# Tuning an antibody against a cyclin-dependent kinases regulatory subunit

Target, a eukaryotic cyclin-dependent kinases regulatory subunit: MSSDQIKYSEKYFDSYFEYRHVILPVDIAKLVPRNRLLSEPEWRNLGIEQSKGWIHYCIHKPEPHILLFRRKR

Starting antibody Fv, numbered sequentially along each chain: VH: QVQLVQSGAEVKKPGASVKVSCKASGYTFTTSNMNWMRQAPGQGLEWMGWIDPEDGDATYADKFQGRVTFTLDTSISTAYMELSRLRSDDTAVYYCARTSRNIAALKYWGQGTLVTVSS VL: DVVMTQSPLSLPVTLGQPASISCRSSQSYQQNFIYPLFHWYLQKPGQSPQLLIYLVSNRASGVPDRFSGSGSGTDFTLKISRVEAEDVGVYYCMQYLGDTRTFGQGTKLEIK

Structure prediction before any mutation:
Amino acid sequence: MSSDQIKYSEKYFDSYFEYRHVILPVDIAKLVPRNRLLSEPEWRNLGIEQSKGWIHYCIHKPEPHILLFRRKR
Amino acid sequence: QVQLVQSGAEVKKPGASVKVSCKASGYTFTTSNMNWMRQAPGQGLEWMGWIDPEDGDATYADKFQGRVTFTLDTSISTAYMELSRLRSDDTAVYYCARTSRNIAALKYWGQGTLVTVSS
Amino acid sequence: DVVMTQSPLSLPVTLGQPASISCRSSQSYQQNFIYPLFHWYLQKPGQSPQLLIYLVSNRASGVPDRFSGSGSGTDFTLKISRVEAEDVGVYYCMQYLGDTRTFGQGTKLEIK
């Protein structure tokens, strides 16, 4: 049930960007490439639904099931 | 509890425009996209597009590009769909539906709004 | 463009018997490494559509366990193990690919 759901963080900010991280369920996370960033079509095809302009900008290697997004303010 | 309540039935002549409202309650309006679908009498469901209430960004299905506009009034938690240059084959029930983005699915649907286009 | 093809389009079923509905997508997630974003909806007579199965095989809240979904690639199936009177309506598959959603034509299930 909850393990098959995508979870979205609240937004957080610095001077230039707004940020959000997305927590993938185990079954989806197994299929995510570990060593490269995803393009917009690629992360949308994981079922992530957010506005245009969000960029997968960094790989969080200790917890690769968490995708880190940012968008210019 | 989540509710989507749409405006009432409309009768229009060809060439006119129609604007359907969808008022949301029971959740934070800005946390998920609002989708619009239609269903002609005796026909199947057809996706028209979505709007992100967080920033007003909209995506339209190709067949509706140039004729449909999605807008929002976040102060009253309401989404709008306007379809212009109406034709008789635009006669349909129009639905709003909210994504449950945790499962990437259209979980919550409005009651539908019948739009009839006749001369 | 993605085309979703359901079969059958009309499904008369004897009460208590099984039913099966198939849905084929013209395009799979060739670049995907995840579950297909594939859902089933039921529209009962006079009602708005309701989510039935999400992400291929997960039942939505309140959906009886006689409903099951399966499939992969381009071919997906909804099964009802024992049809009941409340199951009457039109069943739609839907695929979310890129930033668009595409519905199948619908399968009308009726008790004969």
């Amino acid at each position: 049930m909850s393990s098959d759901q995508i979870k979205y963080s609240e937004k957080y900010f610095d001077s230039y960007f707004e940020y959000r991280h997305v927590i993938l369920p185990v079954d989806i996370a197994k299929l995510v490439p570990r060593n490269r960033l995803l393009s917009e079509p690629e992360w949308r095809n994981l079922g992530i639904e957010q506005s245009k302009g969000w960029i997968h900008y960094c790989i969080h290697k200790p917890e690769p099931h968490i995708l880190l997004f940012r968008r210019k303010r | 509890q989540v509710q989507l309540v749409q405006s009432g039935a409309e009768v229009k002549k060809p060439g006119a425009s129609v604007k359907v409202s969808c008022k949301a309650s029971g959740y934070t309006f800005t946390t998920s996209n609002m989708n619009w679908m239609r269903q002609a009498p005796g026909q199947g469901l057809e996706w028209m597009g979505w709007i992100d209430p967080e920033d007003g960004d909209a995506t339209y299905a190709d067949k509706f590009q140039g004729r449909v506009t999605f807008t929002l009034d976040t102060s009253i938690s309401t989404a709008y769909m306007e379809l212009s240059r109406l034709r008789s084959d635009d006669t349909a029930v129009y639905y709003c539906a909210r994504t449950s983005r945790n499962i990437a699915a259209l979980k919550y649907w409005g009651q539908g709004t019948l739009v009839t286009v006749s001369s | 463009d993605v085309v979703m093809t359901q079969s059958p389009l009309s499904l008369p079923v004897t009460l208590g018997q099984p039913a099966s509905i198939s849905c084929r997508s013209s395009q799979s997630y060739q670049q995907n490494f995840i579950y297909p974003l594939f859902h089933w909806y039921l529209q009962k007579p006079g009602q708005s559509p309701q989510l039935l199965i999400y992400l291929v095989s997960n039942r939505a809240s309140g959906v009886p366990d006689r409903f099951s979904g399966s499939g992969s690639g381009t071919d997906f199936t909804l099964k009802i193990s024992r049809v009941e009177a409340e199951d009457v309506g039109v069943y739609y598959c839907m695929q979310y690919l890129g930033d668009t959603r595409t519905f199948g034509q619908g399968t009308k299930l009726e008790i004969k």

All structures and binding effects here are computed predictions, not measurements.

## Candidate 1

Q: What does heavy Arg101→Lys do in CDR-H3?

A: Predicted binding is reduced. The arginine lies against target Tyr8 and hydrogen-bonds to it through its own backbone. The lysine variant cannot be placed reliably, so contacts cannot explain the loss. The starting design remains the reference.

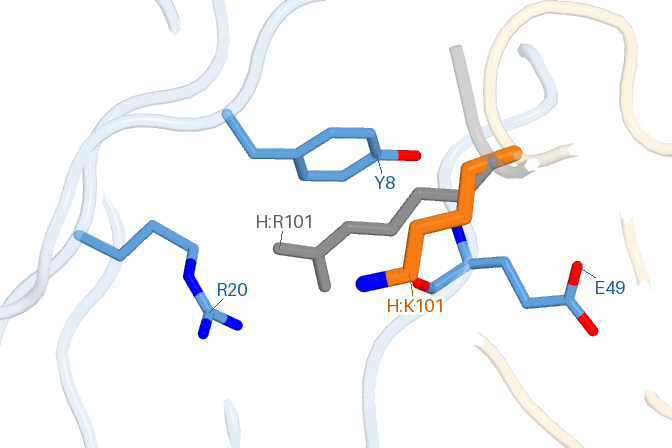
Heavy Arg101→Lys near target Tyr8, Arg20 and Glu49, with the old side chain gray, the new one orange and target residues blue. Here and below, any dashes link polar atoms that lie close in one sampled model; the discussion ignores those that don't recur across predictions.

## Candidate 2

Q: How do light Ile34→Leu and Tyr35→Thr fare together in CDR-L1?

A: The modelled interface deteriorates. In the reference, Ile34 touches target Asn45 and Tyr35 meets target Asp27. This candidate's pose is uncertain, and neither change can be blamed alone. Both are dropped.

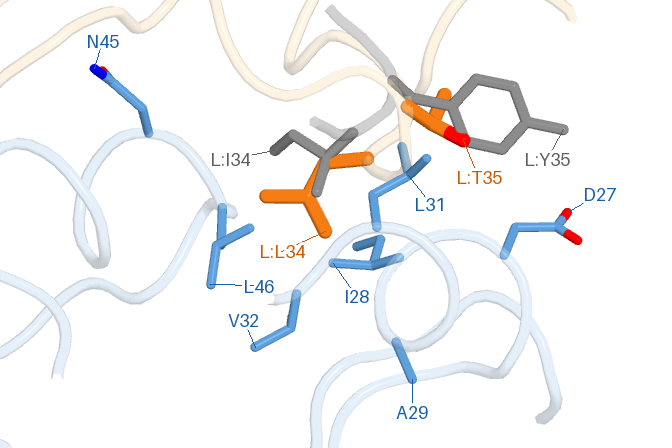
Light Ile34→Leu and Tyr35→Thr, overlaid on the reference pose near target Asp27, Leu31 and Asn45.

## Candidate 3

Q: What follows from heavy Asp52→Leu in CDR-H2 with light Tyr29→Phe in CDR-L1?

A: Predicted binding is essentially unchanged. Heavy Leu52 trades hydrogen bonds to target Ser51 for packing against that residue and Gln50, while neither ring at light 29 steadily engages the target. Gains and losses here and elsewhere may cancel. The reference stands.

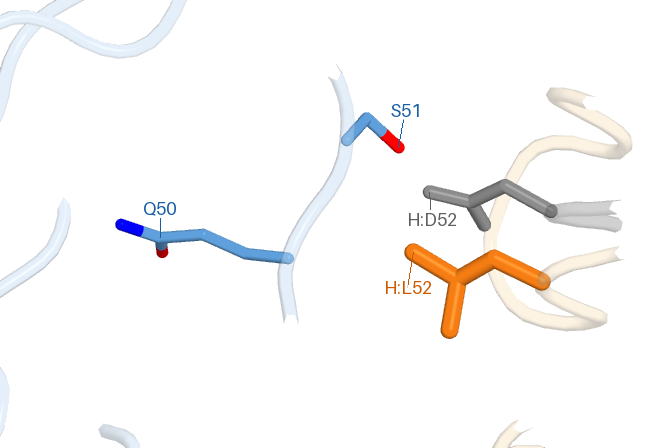
Heavy Asp52→Leu beside target Gln50 and Ser51.

## Candidate 4

Q: What about light Leu97→His in CDR-L3?

A: Predicted affinity is higher, and this becomes the reference. Both residues only graze target Asn45, and heavy Asp52 and Asp55 lose hydrogen bonds to target Ser51, so the contacts leave the gain unexplained.

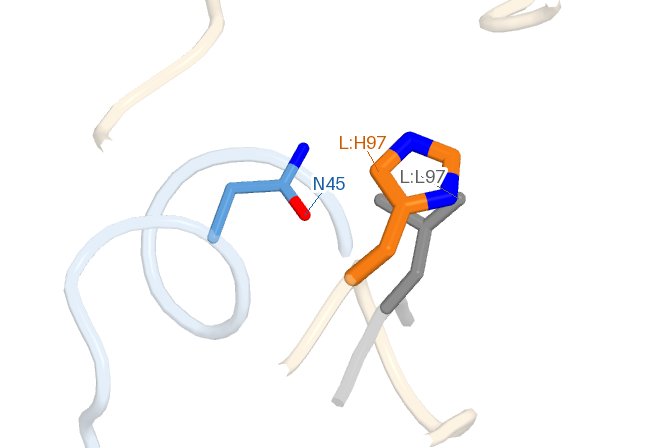
Light Leu97→His near target Asn45.

## Candidate 5

Q: In the same loop, what do light Tyr96→Lys and Gly98→Ile do?

A: The modelled interface improves. Where tyrosine hardly reaches target Glu49, the positive lysine forms a salt bridge. Ile98 keeps the backbone hydrogen bond to target Asn45 and adds packing against target Pro41 and Arg44. Either change could contribute, and both are carried forward.

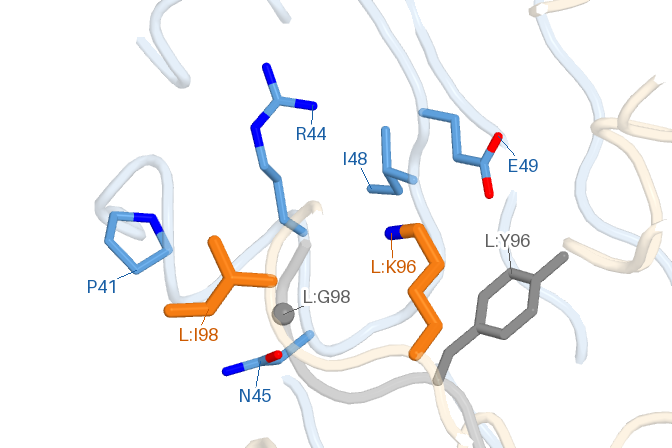
Light Tyr96→Lys and Gly98→Ile with target Pro41, Arg44, Asn45 and Glu49.

## Candidate 6

Q: How does heavy Arg101→Lys behave in this reference?

A: Predicted binding is about the same. Lysine still rests against target Tyr8, avoids arginine's like-charge approach to target Arg20, and touches target Glu49, hydrogen-bonding to its backbone. Arginine stays. The contrast with candidate 1 suggests that a change's effect depends on the surrounding design.

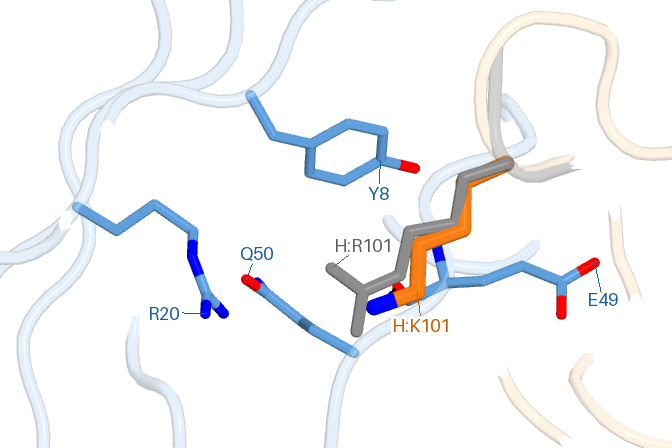
Heavy Arg101→Lys among target Tyr8, Arg20, Glu49 and Gln50.

## Candidate 7

Q: What happens with light Tyr35→Ile in CDR-L1?

A: Predicted affinity is lower. The tyrosine now spans target Asp27, Ile28 and Leu31, with a backbone hydrogen bond to target Asn45. Isoleucine loses that bond and touches only target Ile28 and Leu46. The broad ring probably covers this helical surface better, and it is retained.

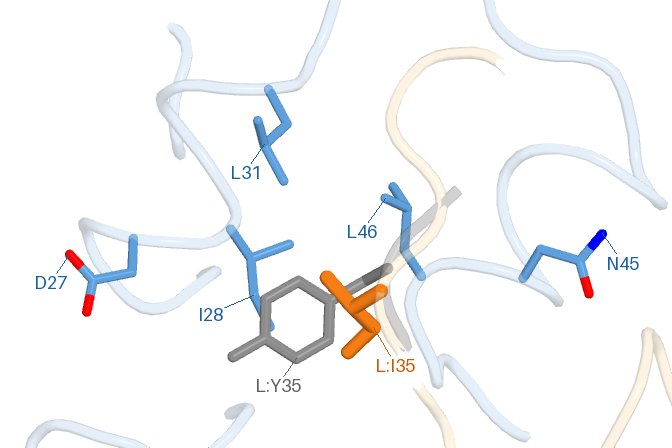
Light Tyr35→Ile facing target Asp27, Ile28, Leu31, Asn45 and Leu46.

## Candidate 8

Q: And light Tyr35→Leu?

A: Predicted binding is again reduced. Leucine preserves the backbone bond and meets target Ile28, Leu31 and Leu46, but misses Asp27. That bond plus aliphatic packing apparently cannot replace the ring, so tyrosine stays.

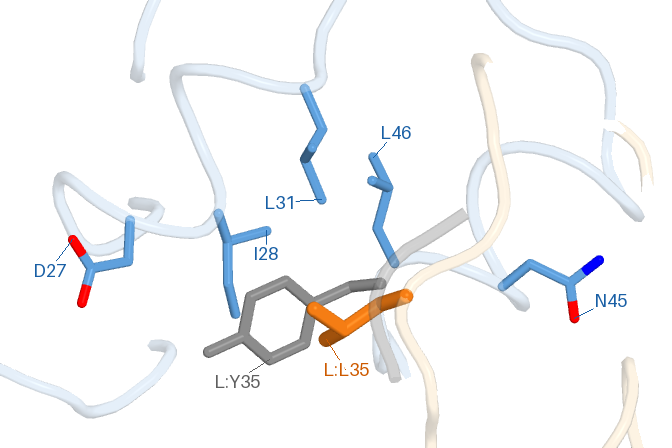
Light Tyr35→Leu beside target Asp27, Ile28, Leu31, Asn45 and Leu46.

## Candidate 9

Q: What is the effect of heavy Asp57→Gln in CDR-H2?

A: Predicted affinity holds roughly level. A salt bridge with target Lys52 gives way to a hydrogen bond to its backbone, suggesting that a neutral polar contact can serve here. The change is not kept.

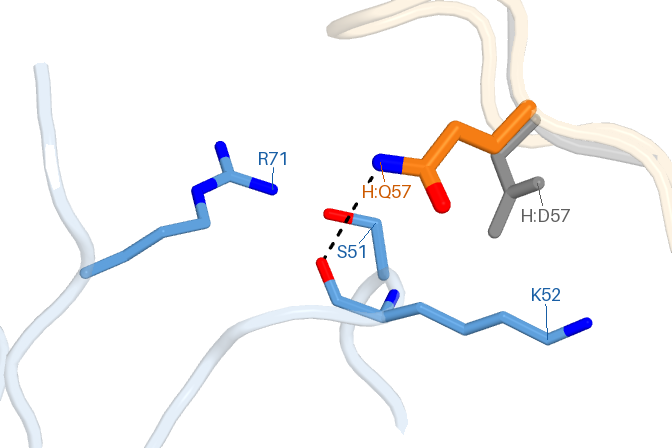
Heavy Asp57→Gln near target Ser51, Lys52 and Arg71.

## Candidate 10

Q: How does heavy Asn102→Ser fare in CDR-H3?

A: Predicted binding is effectively unchanged. Serine keeps the packing against target Gln5 and the backbone-to-backbone bond with target Ile6. Asparagine's side-chain bond to Ile6 disappears and seems dispensable. The reference stands.

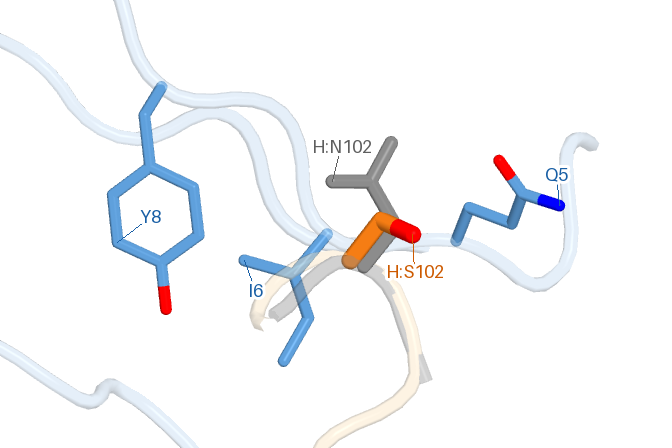
Heavy Asn102→Ser with target Gln5, Ile6 and Tyr8.

## Candidate 11

Q: And heavy Asn102→Gly?

A: The modelled interface improves, giving a new reference. Glycine retains only the backbone bond with target Ile6. Elsewhere, heavy Asp57 and Ala58 gain hydrogen bonds to target Lys52, while light Tyr54 loses its packing against target Asp4. Glycine's flexibility may let the antibody settle more favorably.

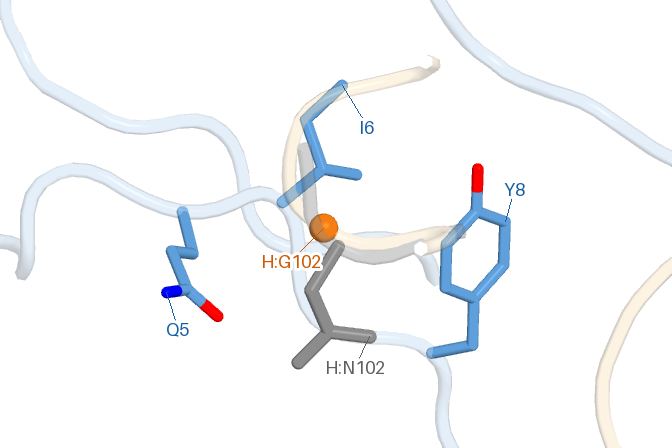
Heavy Asn102→Gly alongside target Gln5, Ile6 and Tyr8.

## Candidate 12

Q: What does the reversion light Ile98→Gly do in CDR-L3?

A: Predicted affinity is lower. The backbone bond to target Asn45 survives, but packing against target Pro41 and Arg44 vanishes. This isolates part of candidate 5: isoleucine contributes, probably through that packing, and is kept. The separate contribution of light Lys96 remains unknown.

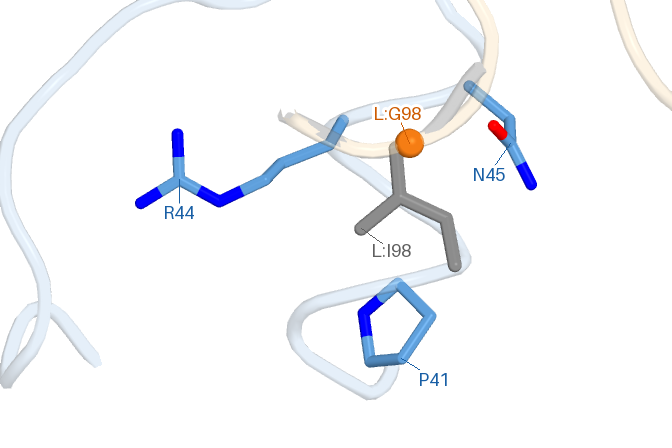
Light Ile98→Gly near target Pro41, Arg44 and Asn45.

## Candidate 13

Q: What comes of pairing heavy Thr99→Leu and Ala104→Ser in CDR-H3?

A: Predicted binding is improved. Leucine still touches target Glu49 but lacks threonine's hydrogen bond to it. Serine supplies such a bond while keeping alanine's contact with target Gly47, and heavy Arg101 also closes against Glu49. Snugger enclosure of the glutamate may explain the gain, though neither change is tested alone. Both enter the reference.

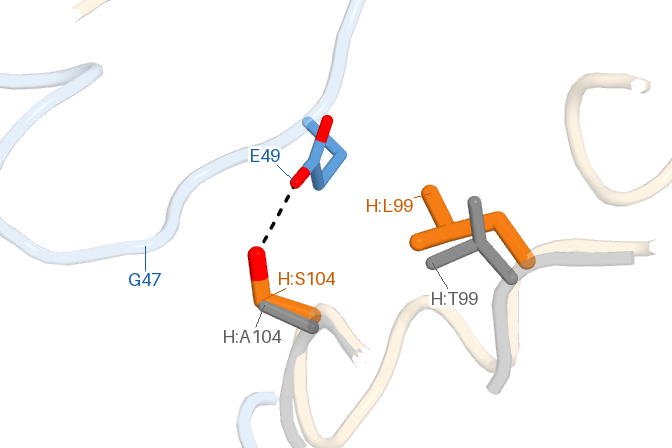
Heavy Thr99→Leu and Ala104→Ser around target Gly47 and Glu49.

## Candidate 14

Q: What does light Asn58→Lys do in CDR-L2?

A: Predicted affinity stays about level. Asparagine only brushes target Asp4, whereas lysine forms a salt bridge with it. The cost of stripping water from the charges may offset their attraction. Asparagine stays.

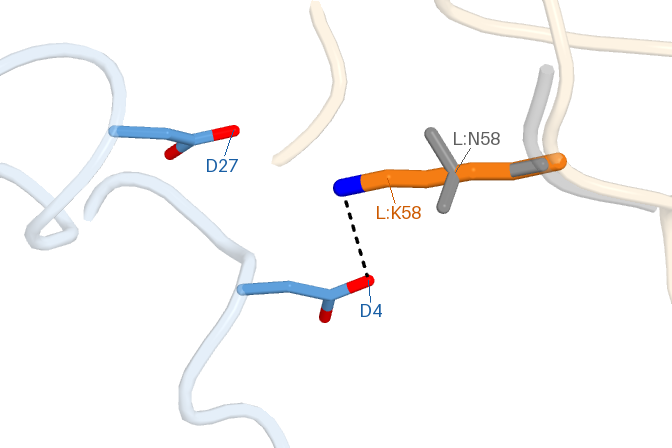
Light Asn58→Lys with target Asp4 and Asp27.

## Candidate 15

Q: How does heavy Gly102→Leu fare in CDR-H3?

A: The modelled interface deteriorates. Leucine keeps the backbone bond with target Ile6 and reaches target Gln5, but heavy Ile103 loses its own contact with Gln5. Since asparagine and serine also touch Gln5 without matching glycine, backbone freedom may matter more than packing here. Glycine stays.

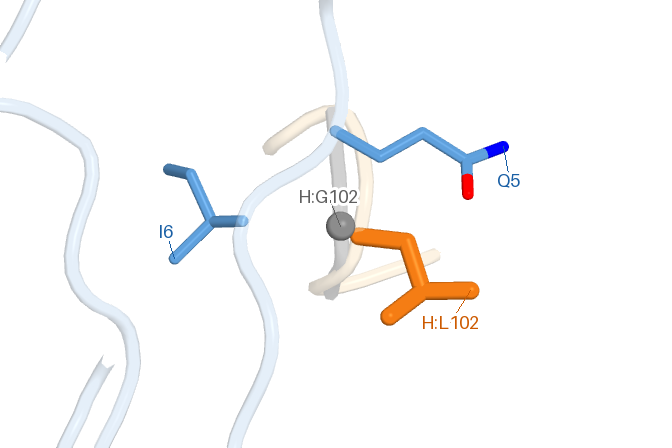
Heavy Gly102→Leu beside target Gln5 and Ile6.

## What this target wants

The best design overall is candidate 13, with predicted binding far better than at the start: VH: QVQLVQSGAEVKKPGASVKVSCKASGYTFTTSNMNWMRQAPGQGLEWMGWIDPEDGDATYADKFQGRVTFTLDTSISTAYMELSRLRSDDTAVYYCARLSRGISALKYWGQGTLVTVSS VL: DVVMTQSPLSLPVTLGQPASISCRSSQSYQQNFIYPLFHWYLQKPGQSPQLLIYLVSNRASGVPDRFSGSGSGTDFTLKISRVEAEDVGVYYCMQKHIDTRTFGQGTKLEIK

It carries heavy Thr99→Leu, Asn102→Gly and Ala104→Ser, plus light Tyr96→Lys, Leu97→His and Gly98→Ile.

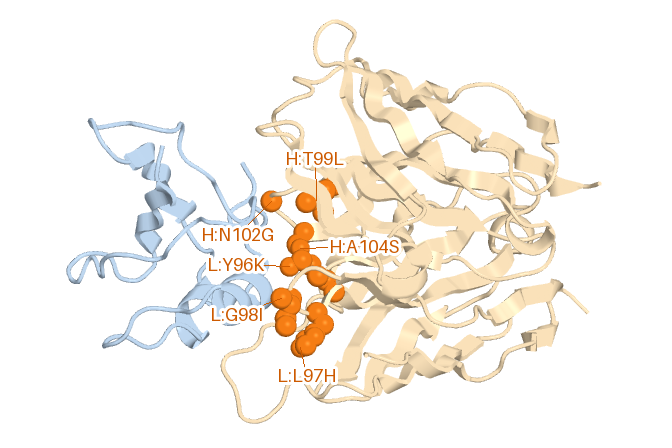
The final complex, with the target pale blue, the antibody pale orange and side chains that differ from the start as orange spheres.

The predictions favor surrounding target Glu49 with positive charges from light Lys96 and Arg101, a hydroxyl from heavy Ser104 and packing from heavy Leu99. Against the target's helices, they favor tyrosine at light 35 for Asp27, Ile28 and Leu31, and isoleucine at light 98 for Pro41 and Arg44. Histidine is preferred to leucine at light 97, for unclear reasons.

On the heavy chain, they favor glycine at 102, bonding through its backbone to target Ile6. Acidic Glu54, Asp55 and Asp57 pair with target Arg20, Arg71 and Lys52 respectively, although glutamine is tolerated at 57.

The predictions disfavor smaller aliphatic residues at light 35, glycine at light 98 and leucine's bulk at heavy 102, and they give no clear reward for an extra salt bridge to target Asp4.